Designing a minibinder against a DUF6950 protein

The target is a DUF6950 domain-containing protein from Pseudomonadota, and the sequence shown may be just one domain of it. Its binding site combines a helical surface with neighbouring loops and strands.

Target sequence: MDDLVSDFIRRTGGDPWRWGQTDCALWPASLVAEITGRDPAAELRGTYDTAFGCRQVLLRAGGLAGLSRRLMAGFRTGETETGVAVARLEGQVLCGVLRRGRLVVKTDGGVRMTRDFTLLTGWGFD

Starting binder, 63 residues: MKLSPKMQRLLRQFSTAVRAGDQARASKVLAAIEKEAKKATPEQVEVVLHDVDQILLYPDDHN

Predicted starting complex, target first:
């Protein structure tokens, strides 16, 4: 599992930020798609292309928490070292990938890794 | 960072609509926030998006 996550981060972490394709929520969803063989966010891709358009989608889904619960249905919730997370980082609430207890969040053209975050909701692949 | 009085009003209206479960109202107010954000600096837009995200994730944590 950690090897799959590490490989995903290495292959895709340099992709440019594109709302509705590779962004805060859709980048972790792409990892889920690779692990499970199904893209939980397939119906969302391409439905928005701006930061505010993304928030309209989040509003319809019941917020980031509601969207994340739908995407991660069937996965174990709770603290995990490897998985997907909704977290607070430097006053922001965002999605990311958890790897070896570090939050990895997508940026434009890269990723940021940190142990200095507050986990709000996590999902494991175990 | 200071947001315009109009933007502050819109964010309060958004929070109220989300807390009430009024999605149609919340969506209309969010569109008005987007329009007002076109007048704001990039730093102000980041603050607006942060506030919107907090309201959407934890509506009972905002006034």
């Amino acid at each position: 599992m950690d090897d799959l996550v590490s490989d995903f981060i290495r292959r895709t972490g340099g992709d440019p930020w594109r709302w509705g394709q590779t962004d805060c929520a859709l980048w972790p969803a792409s990892l889920v798609a690779e692990i499970t063989g199904r893209d939980p966010a397939a119906e969302l891709r391409g439905t928005y292309d701006t930061a505010f358009g993304c928030r309209q989608v989040l509003l319809r889904a019941g917020g980031l928490a509601g969207l994340s619960r739908r995407l991660m249905a069937g996965f174990r919730t709770g603290e995990t070292e490897t998985g997907v997370a909704v977290a607070r980082l430097e006053g922001q609430v965002l999605c990311g990938v958890l790897r070896r207890g570090r939050l990895v969040v997508k940026t434009d053209g890269g990723v940021r890794m940190t142990r200095d975050f507050t986990l709000l909701t996590g999902w494991g692949f175990d | 960072m200071k947001l315009s009085p109009k933007m502050q009003r819109l964010l309060r209206q958004f929070s109220t609509a989300v807390r009430a479960g009024d999605q149609a109202r919340a969506s209309k107010v969010l569109a008005a926030i987007e329009k007002e954000a076109k007048k704001a600096t990039p730093e102000q837009v980041e603050v607006v998006l942060h506030d919107v995200d907090q309201i959407l994730l934890y509506p009972d944590d905002h006034n």

At the start, the binder's second and third helices lie against target Phe52, Arg55, Gln56 and Leu59, with binder Asp53 forming a salt bridge to target Arg55. No experiment stands behind these structures or binding outcomes; all are computed predictions. Each step alters the current lead, the best design so far, and is compared with it.

1. Problem: Determine whether predicted binding rises after Gln23Thr. Solution: No, it stays about level. In the binder's second helix, Gln23 hydrogen-bonds to the backbone of target Leu59 and rests against target Arg60. The shorter threonine simply leans on that leucine, apparently an even trade. The starting design remains the current lead.

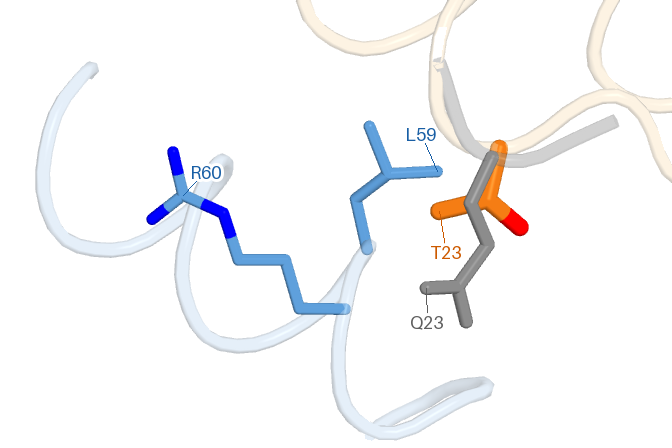
Gln23Thr beside target Leu59 and Arg60, with the old side chain gray, the new one orange and target residues blue. The close-ups each come from a single predicted structure, whose polar contacts are dashed; some don't hold up in repeat predictions, and the text doesn't count them.

2. Problem: Classify the effect of Ala26Val with Leu57Ala on modelled affinity: enhancing, neutral or detrimental? Solution: Detrimental. Binder position 26 meets target Leu59 either way. In the third helix, Leu57 sits against target Val93, which alanine only grazes, and binder Leu49 and Val52 lose contact with target Arg55. Reduced nonpolar contact may be responsible, though neither change is isolated. Both are dropped.

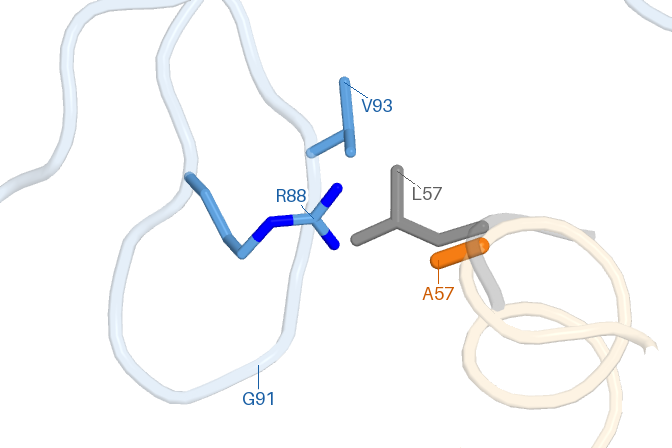
Leu57Ala near target Arg88, Gly91 and Val93, with the old binder laid onto the new pose.

3. Problem: What do Leu30Tyr and Gln54Leu do to predicted affinity? Solution: They lower it sharply. Binder Leu30 lies against target Arg55 and Gln56, while binder Gln54 skims target Arg88 and Gly91. The variant cannot be placed reliably on the target, so crowding by the tyrosine ring is only a guess. Neither change is kept.

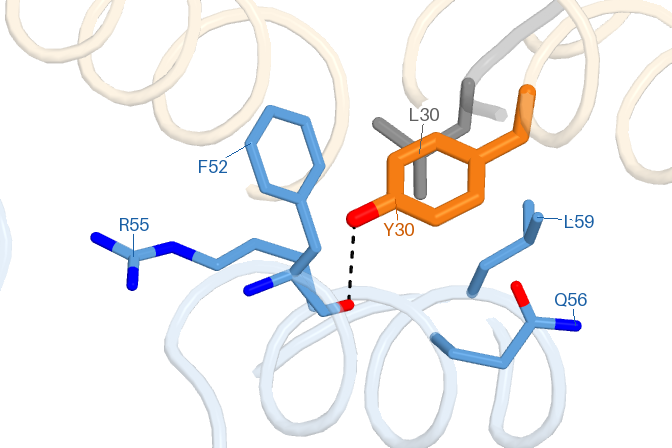
Leu30Tyr with target Phe52, Arg55, Gln56 and Leu59.

4. Problem: Pick the word for expected binding with Gln23Lys and His50Lys: stronger or weaker? Solution: Neither; about equal. The hydrogen bond from binder position 23 moves from the backbone of target Leu59 to that of Arg60, and binder position 50 shifts from target Gly91 to Gln92. The lysines seem merely to exchange neighbours, and the current lead stands.

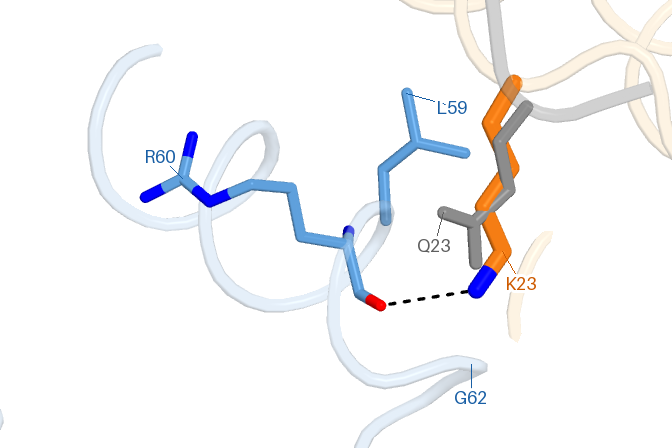
Gln23Lys beside target Leu59, Arg60 and Gly62.

5. Problem: Does Gln23Thr with Ile33Leu favour or disfavour predicted binding? Solution: Neither, it seems. Binder Thr23 lacks glutamine's hydrogen bond and only brushes target Leu59 and Arg60. Binder Leu33 has a fainter contact with target Phe52 than isoleucine does. Both old contacts appear dispensable, but the pair is not adopted.

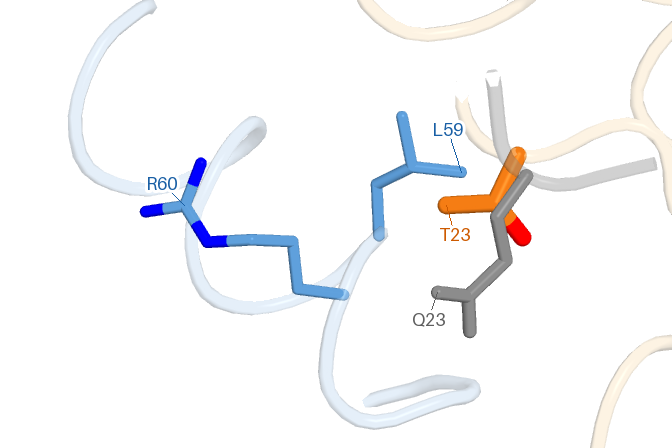
Gln23Thr with target Leu59 and Arg60.

6. Problem: Determine whether computed binding rises after Asp60Glu. Solution: No, it stays essentially flat. Late in the binder's third helix, neither aspartate nor the longer glutamate holds a lasting contact with the target, so the extra reach seems unused. The current lead keeps Asp60.

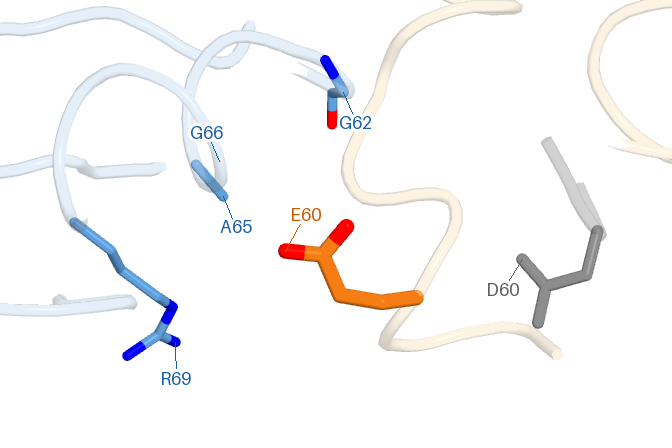
Asp60Glu near target Gly62, Ala65, Gly66 and Arg69, with the old binder laid onto the new pose.

7. Problem: Classify Ile33Leu with Pro59Leu for predicted affinity: enhancing, neutral or detrimental? Solution: Strongly enhancing. Binder Leu33 again loosens the contact with target Phe52. Binder Pro59 has no stable partner on the target, whereas its leucine replacement settles against target Leu59, Gly62 and Gly63. Binder Asp60 now meets target Gly63 and hydrogen-bonds to the backbone of target Leu64 and Ala65. Leucine can cover the surface that glycines leave open, and removing proline may regularise the helix and position the adjacent acid. These contacts and step 5 suggest Pro59Leu matters more, although it is not tested alone. Both changes enter the current lead.

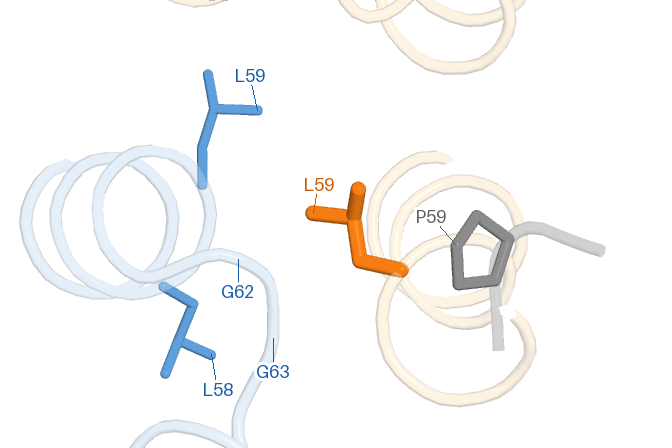
Pro59Leu with target Leu58, Leu59, Gly62 and Gly63.

8. Problem: What does Leu30Met do to modelled affinity? Solution: Nothing meaningful; it holds steady. Binder Leu30 now nestles among target Phe52, Arg55 and Gln56. Methionine keeps these partners and also reaches target Leu59, suggesting that a flexible nonpolar chain of similar size serves equally well. Leu30 stays.

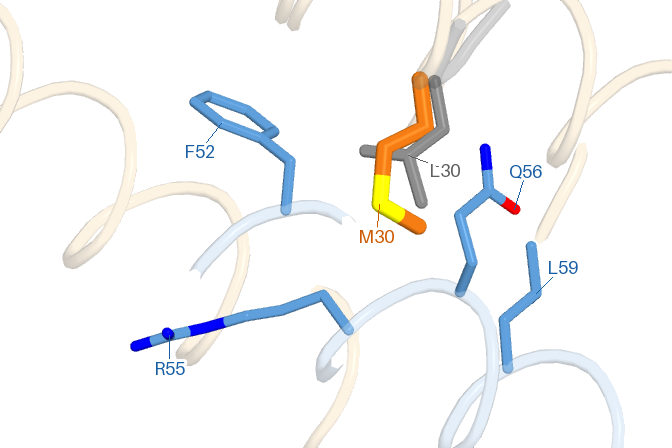
Leu30Met among target Phe52, Arg55, Gln56 and Leu59.

9. Problem: Pick the word for predicted binding with Val18Trp and Leu49Val: stronger or weaker? Solution: Much weaker. In the binder's first helix, Val18 hardly reaches target Leu59, while tryptophan presses on it and on target Gly62. Binder Leu59 loses those same partners, and binder Gln23 loses its hydrogen bond to the backbone of target Arg60. Shortening binder Leu49 preserves contact with target Ala51 and Phe52 but gives up Arg55. Either the added bulk or the lost reach could contribute, and both changes are discarded.

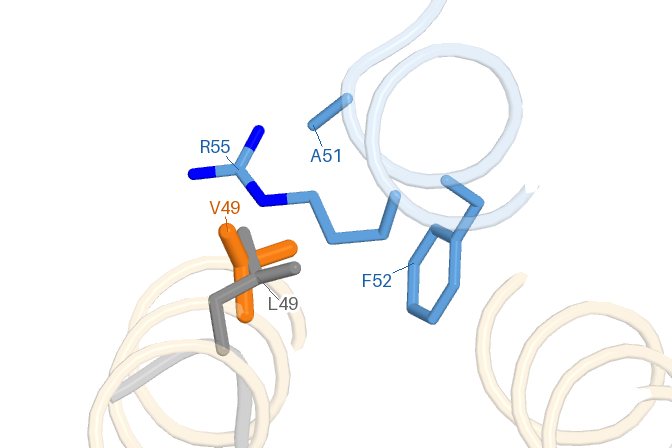
Leu49Val beside target Ala51, Phe52 and Arg55.

10. Problem: Does Gln23Ala with Leu33Met favour or disfavour computed binding? Solution: Apparently neither. Alanine gives up glutamine's hydrogen bonds to the backbone of target Leu59 and Arg60, and binder position 33 still only skims target Phe52. Binder Glu34 gains a hydrogen bond to target Thr50, which may compensate. The current lead is unchanged.

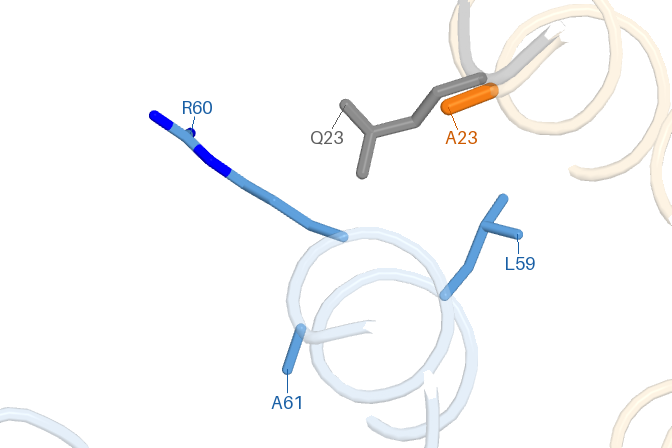
Gln23Ala near target Leu59, Arg60 and Ala61.

11. Problem: Determine whether expected binding rises after Val48Ala. Solution: No, it remains about the same. Trimming this third-helix valine removes its contact with target Phe52, but binder Leu33 now rests on that ring, perhaps covering for the loss. Val48 is retained.

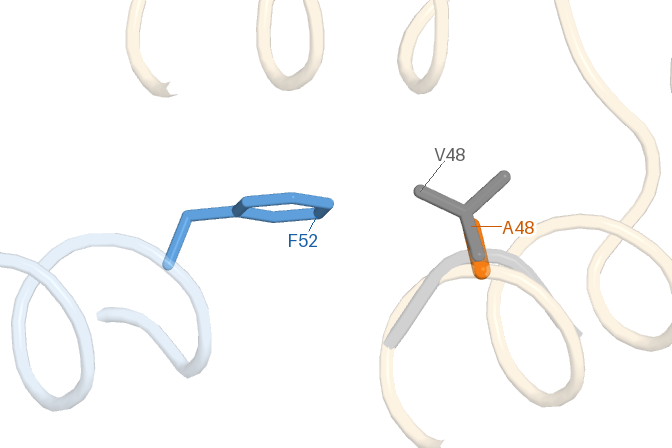
Val48Ala beside target Phe52.

12. Problem: Classify the effect of Val18Tyr on predicted affinity: enhancing, neutral or detrimental? Solution: Severely detrimental. Tyrosine engages target Leu59, which valine only grazes, and binder Phe14 joins it. Meanwhile binder Leu59 loses that target leucine, binder Leu56 loses target Arg55, and binder Gln23 loses its bond to the backbone of target Arg60. This single change echoes step 9, suggesting that a large ring here displaces more useful contacts. Val18 stays.

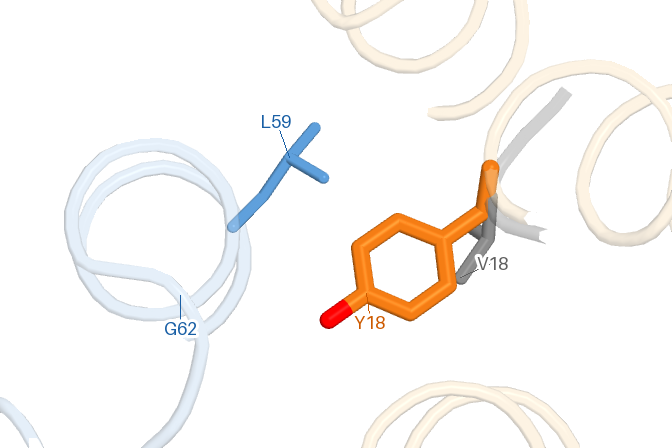
Val18Tyr with target Leu59 and Gly62.

13. Problem: What does Asp60Glu do to the current lead's modelled affinity? Solution: It raises it. Glutamate preserves aspartate's contact with target Gly63 and its hydrogen bonds to the backbone of target Leu64 and Ala65, while also lying against target Leu64 and Val93. The same change is neutral in step 6, so the extra methylene probably helps only once this end of the helix is seated on the target. Glu60 joins the current lead.

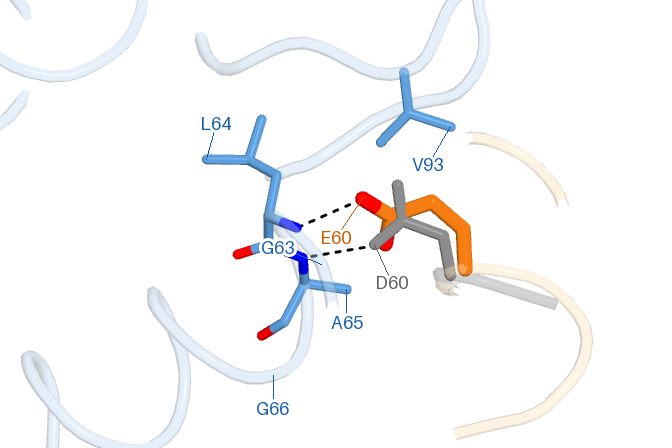
Asp60Glu among target Gly63, Leu64, Ala65, Gly66 and Val93.

14. Problem: Pick the word for the Glu34Trp variant's predicted binding: stronger or weaker? Solution: Neither; roughly equal. Binder Glu34, in the second helix, already touches target Phe52, and tryptophan adds target Thr50. Extra aromatic surface seems to bring little here, and the change is set aside.

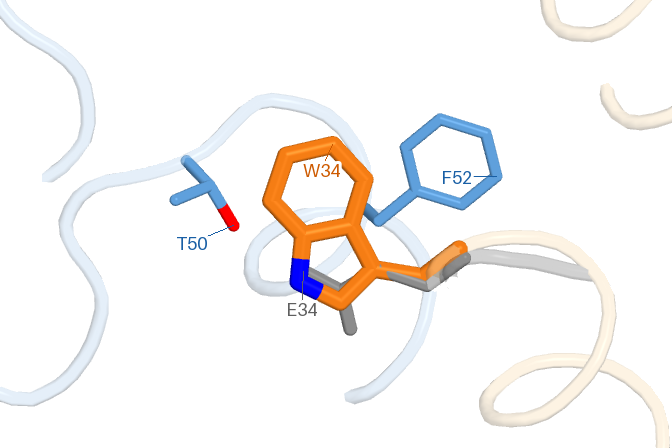
Glu34Trp beside target Thr50 and Phe52.

15. Problem: Does Leu56Val with Leu59Asp favour or disfavour computed binding? Solution: It disfavours it. Binder Leu56 lies against target Arg55 and Leu59, whereas valine makes only glancing contacts. Aspartate at binder position 59 abandons target Leu59, Gly62 and Gly63. Binder Glu60 gains a hydrogen bond to the backbone of target Gly66 but loses target Leu64 and Val93. Lost nonpolar coverage is a plausible cause, though the changes cannot be separated. Both leucines stay.

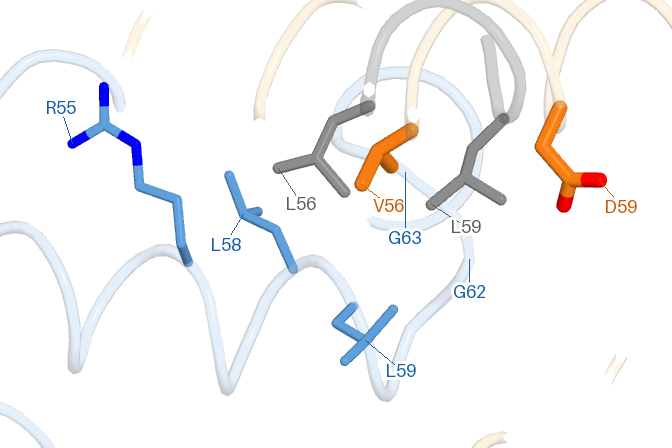
Leu59Asp and Leu56Val with target Arg55, Leu58, Leu59, Gly62 and Gly63.

16. Problem: Determine whether predicted binding rises after Glu34Asn with Leu59His. Solution: No, it falls. Asparagine maintains the contact with target Phe52, but histidine lacks leucine's hold on target Leu59, Gly62 and Gly63. Binder Gln23 also releases target Arg60, and binder Leu56 releases target Arg55, although binder Glu60 gains a bond to the backbone of target Gly66. As in step 15, a polar residue may suit binder position 59 poorly, but the accompanying change leaves doubt. Neither is kept.

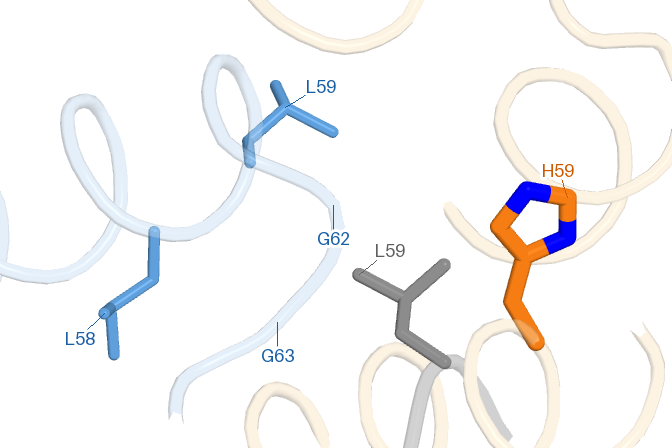
Leu59His near target Leu58, Leu59, Gly62 and Gly63.

The best design overall comes from step 13. It carries Ile33Leu, Pro59Leu and Asp60Glu, has a confidently modelled interface, and is predicted to bind far better than the start.

Final sequence: MKLSPKMQRLLRQFSTAVRAGDQARASKVLAALEKEAKKATPEQVEVVLHDVDQILLYLEDHN

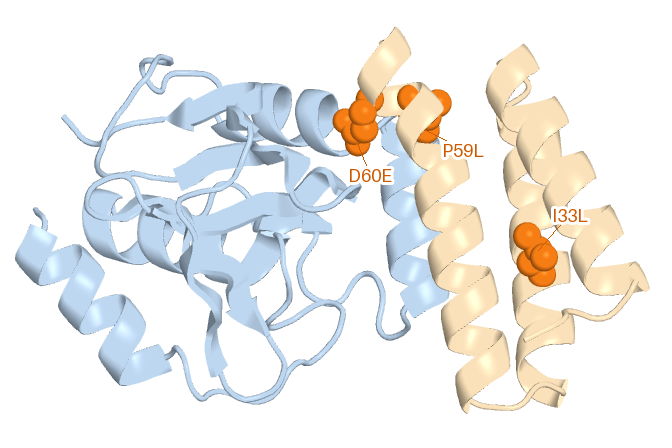
The final complex, with the target pale blue, the binder pale orange and the side chains changed from the start as orange spheres.

What does this target want from a binder? The predictions favour a largely aliphatic face, built from binder Ala26, Leu30, Leu49, Val52 and Leu56, over target Phe52, Arg55 and Leu59, with binder Leu57 on target Val93. Polar links accompany it: binder Ser27 hydrogen-bonds to target Gln56, and binder Asp53 and Asp61 form salt bridges with target Arg55 and Arg88, respectively. Late in the third helix, the predictions favour leucine at binder position 59 to cover the target's glycine loop, followed by glutamate to bond with the backbone of target Leu64 and Ala65.

Binder positions 23, 33 and 48 tolerate the substitutions tried, as position 30 does methionine and position 34 tryptophan. The predictions argue against a large aromatic at binder position 18. Less certainly, because the evidence comes from paired changes, they also discourage polar residues at binder position 59, shortening the leucines at 49, 56 and 57, and combining Leu30Tyr with Gln54Leu.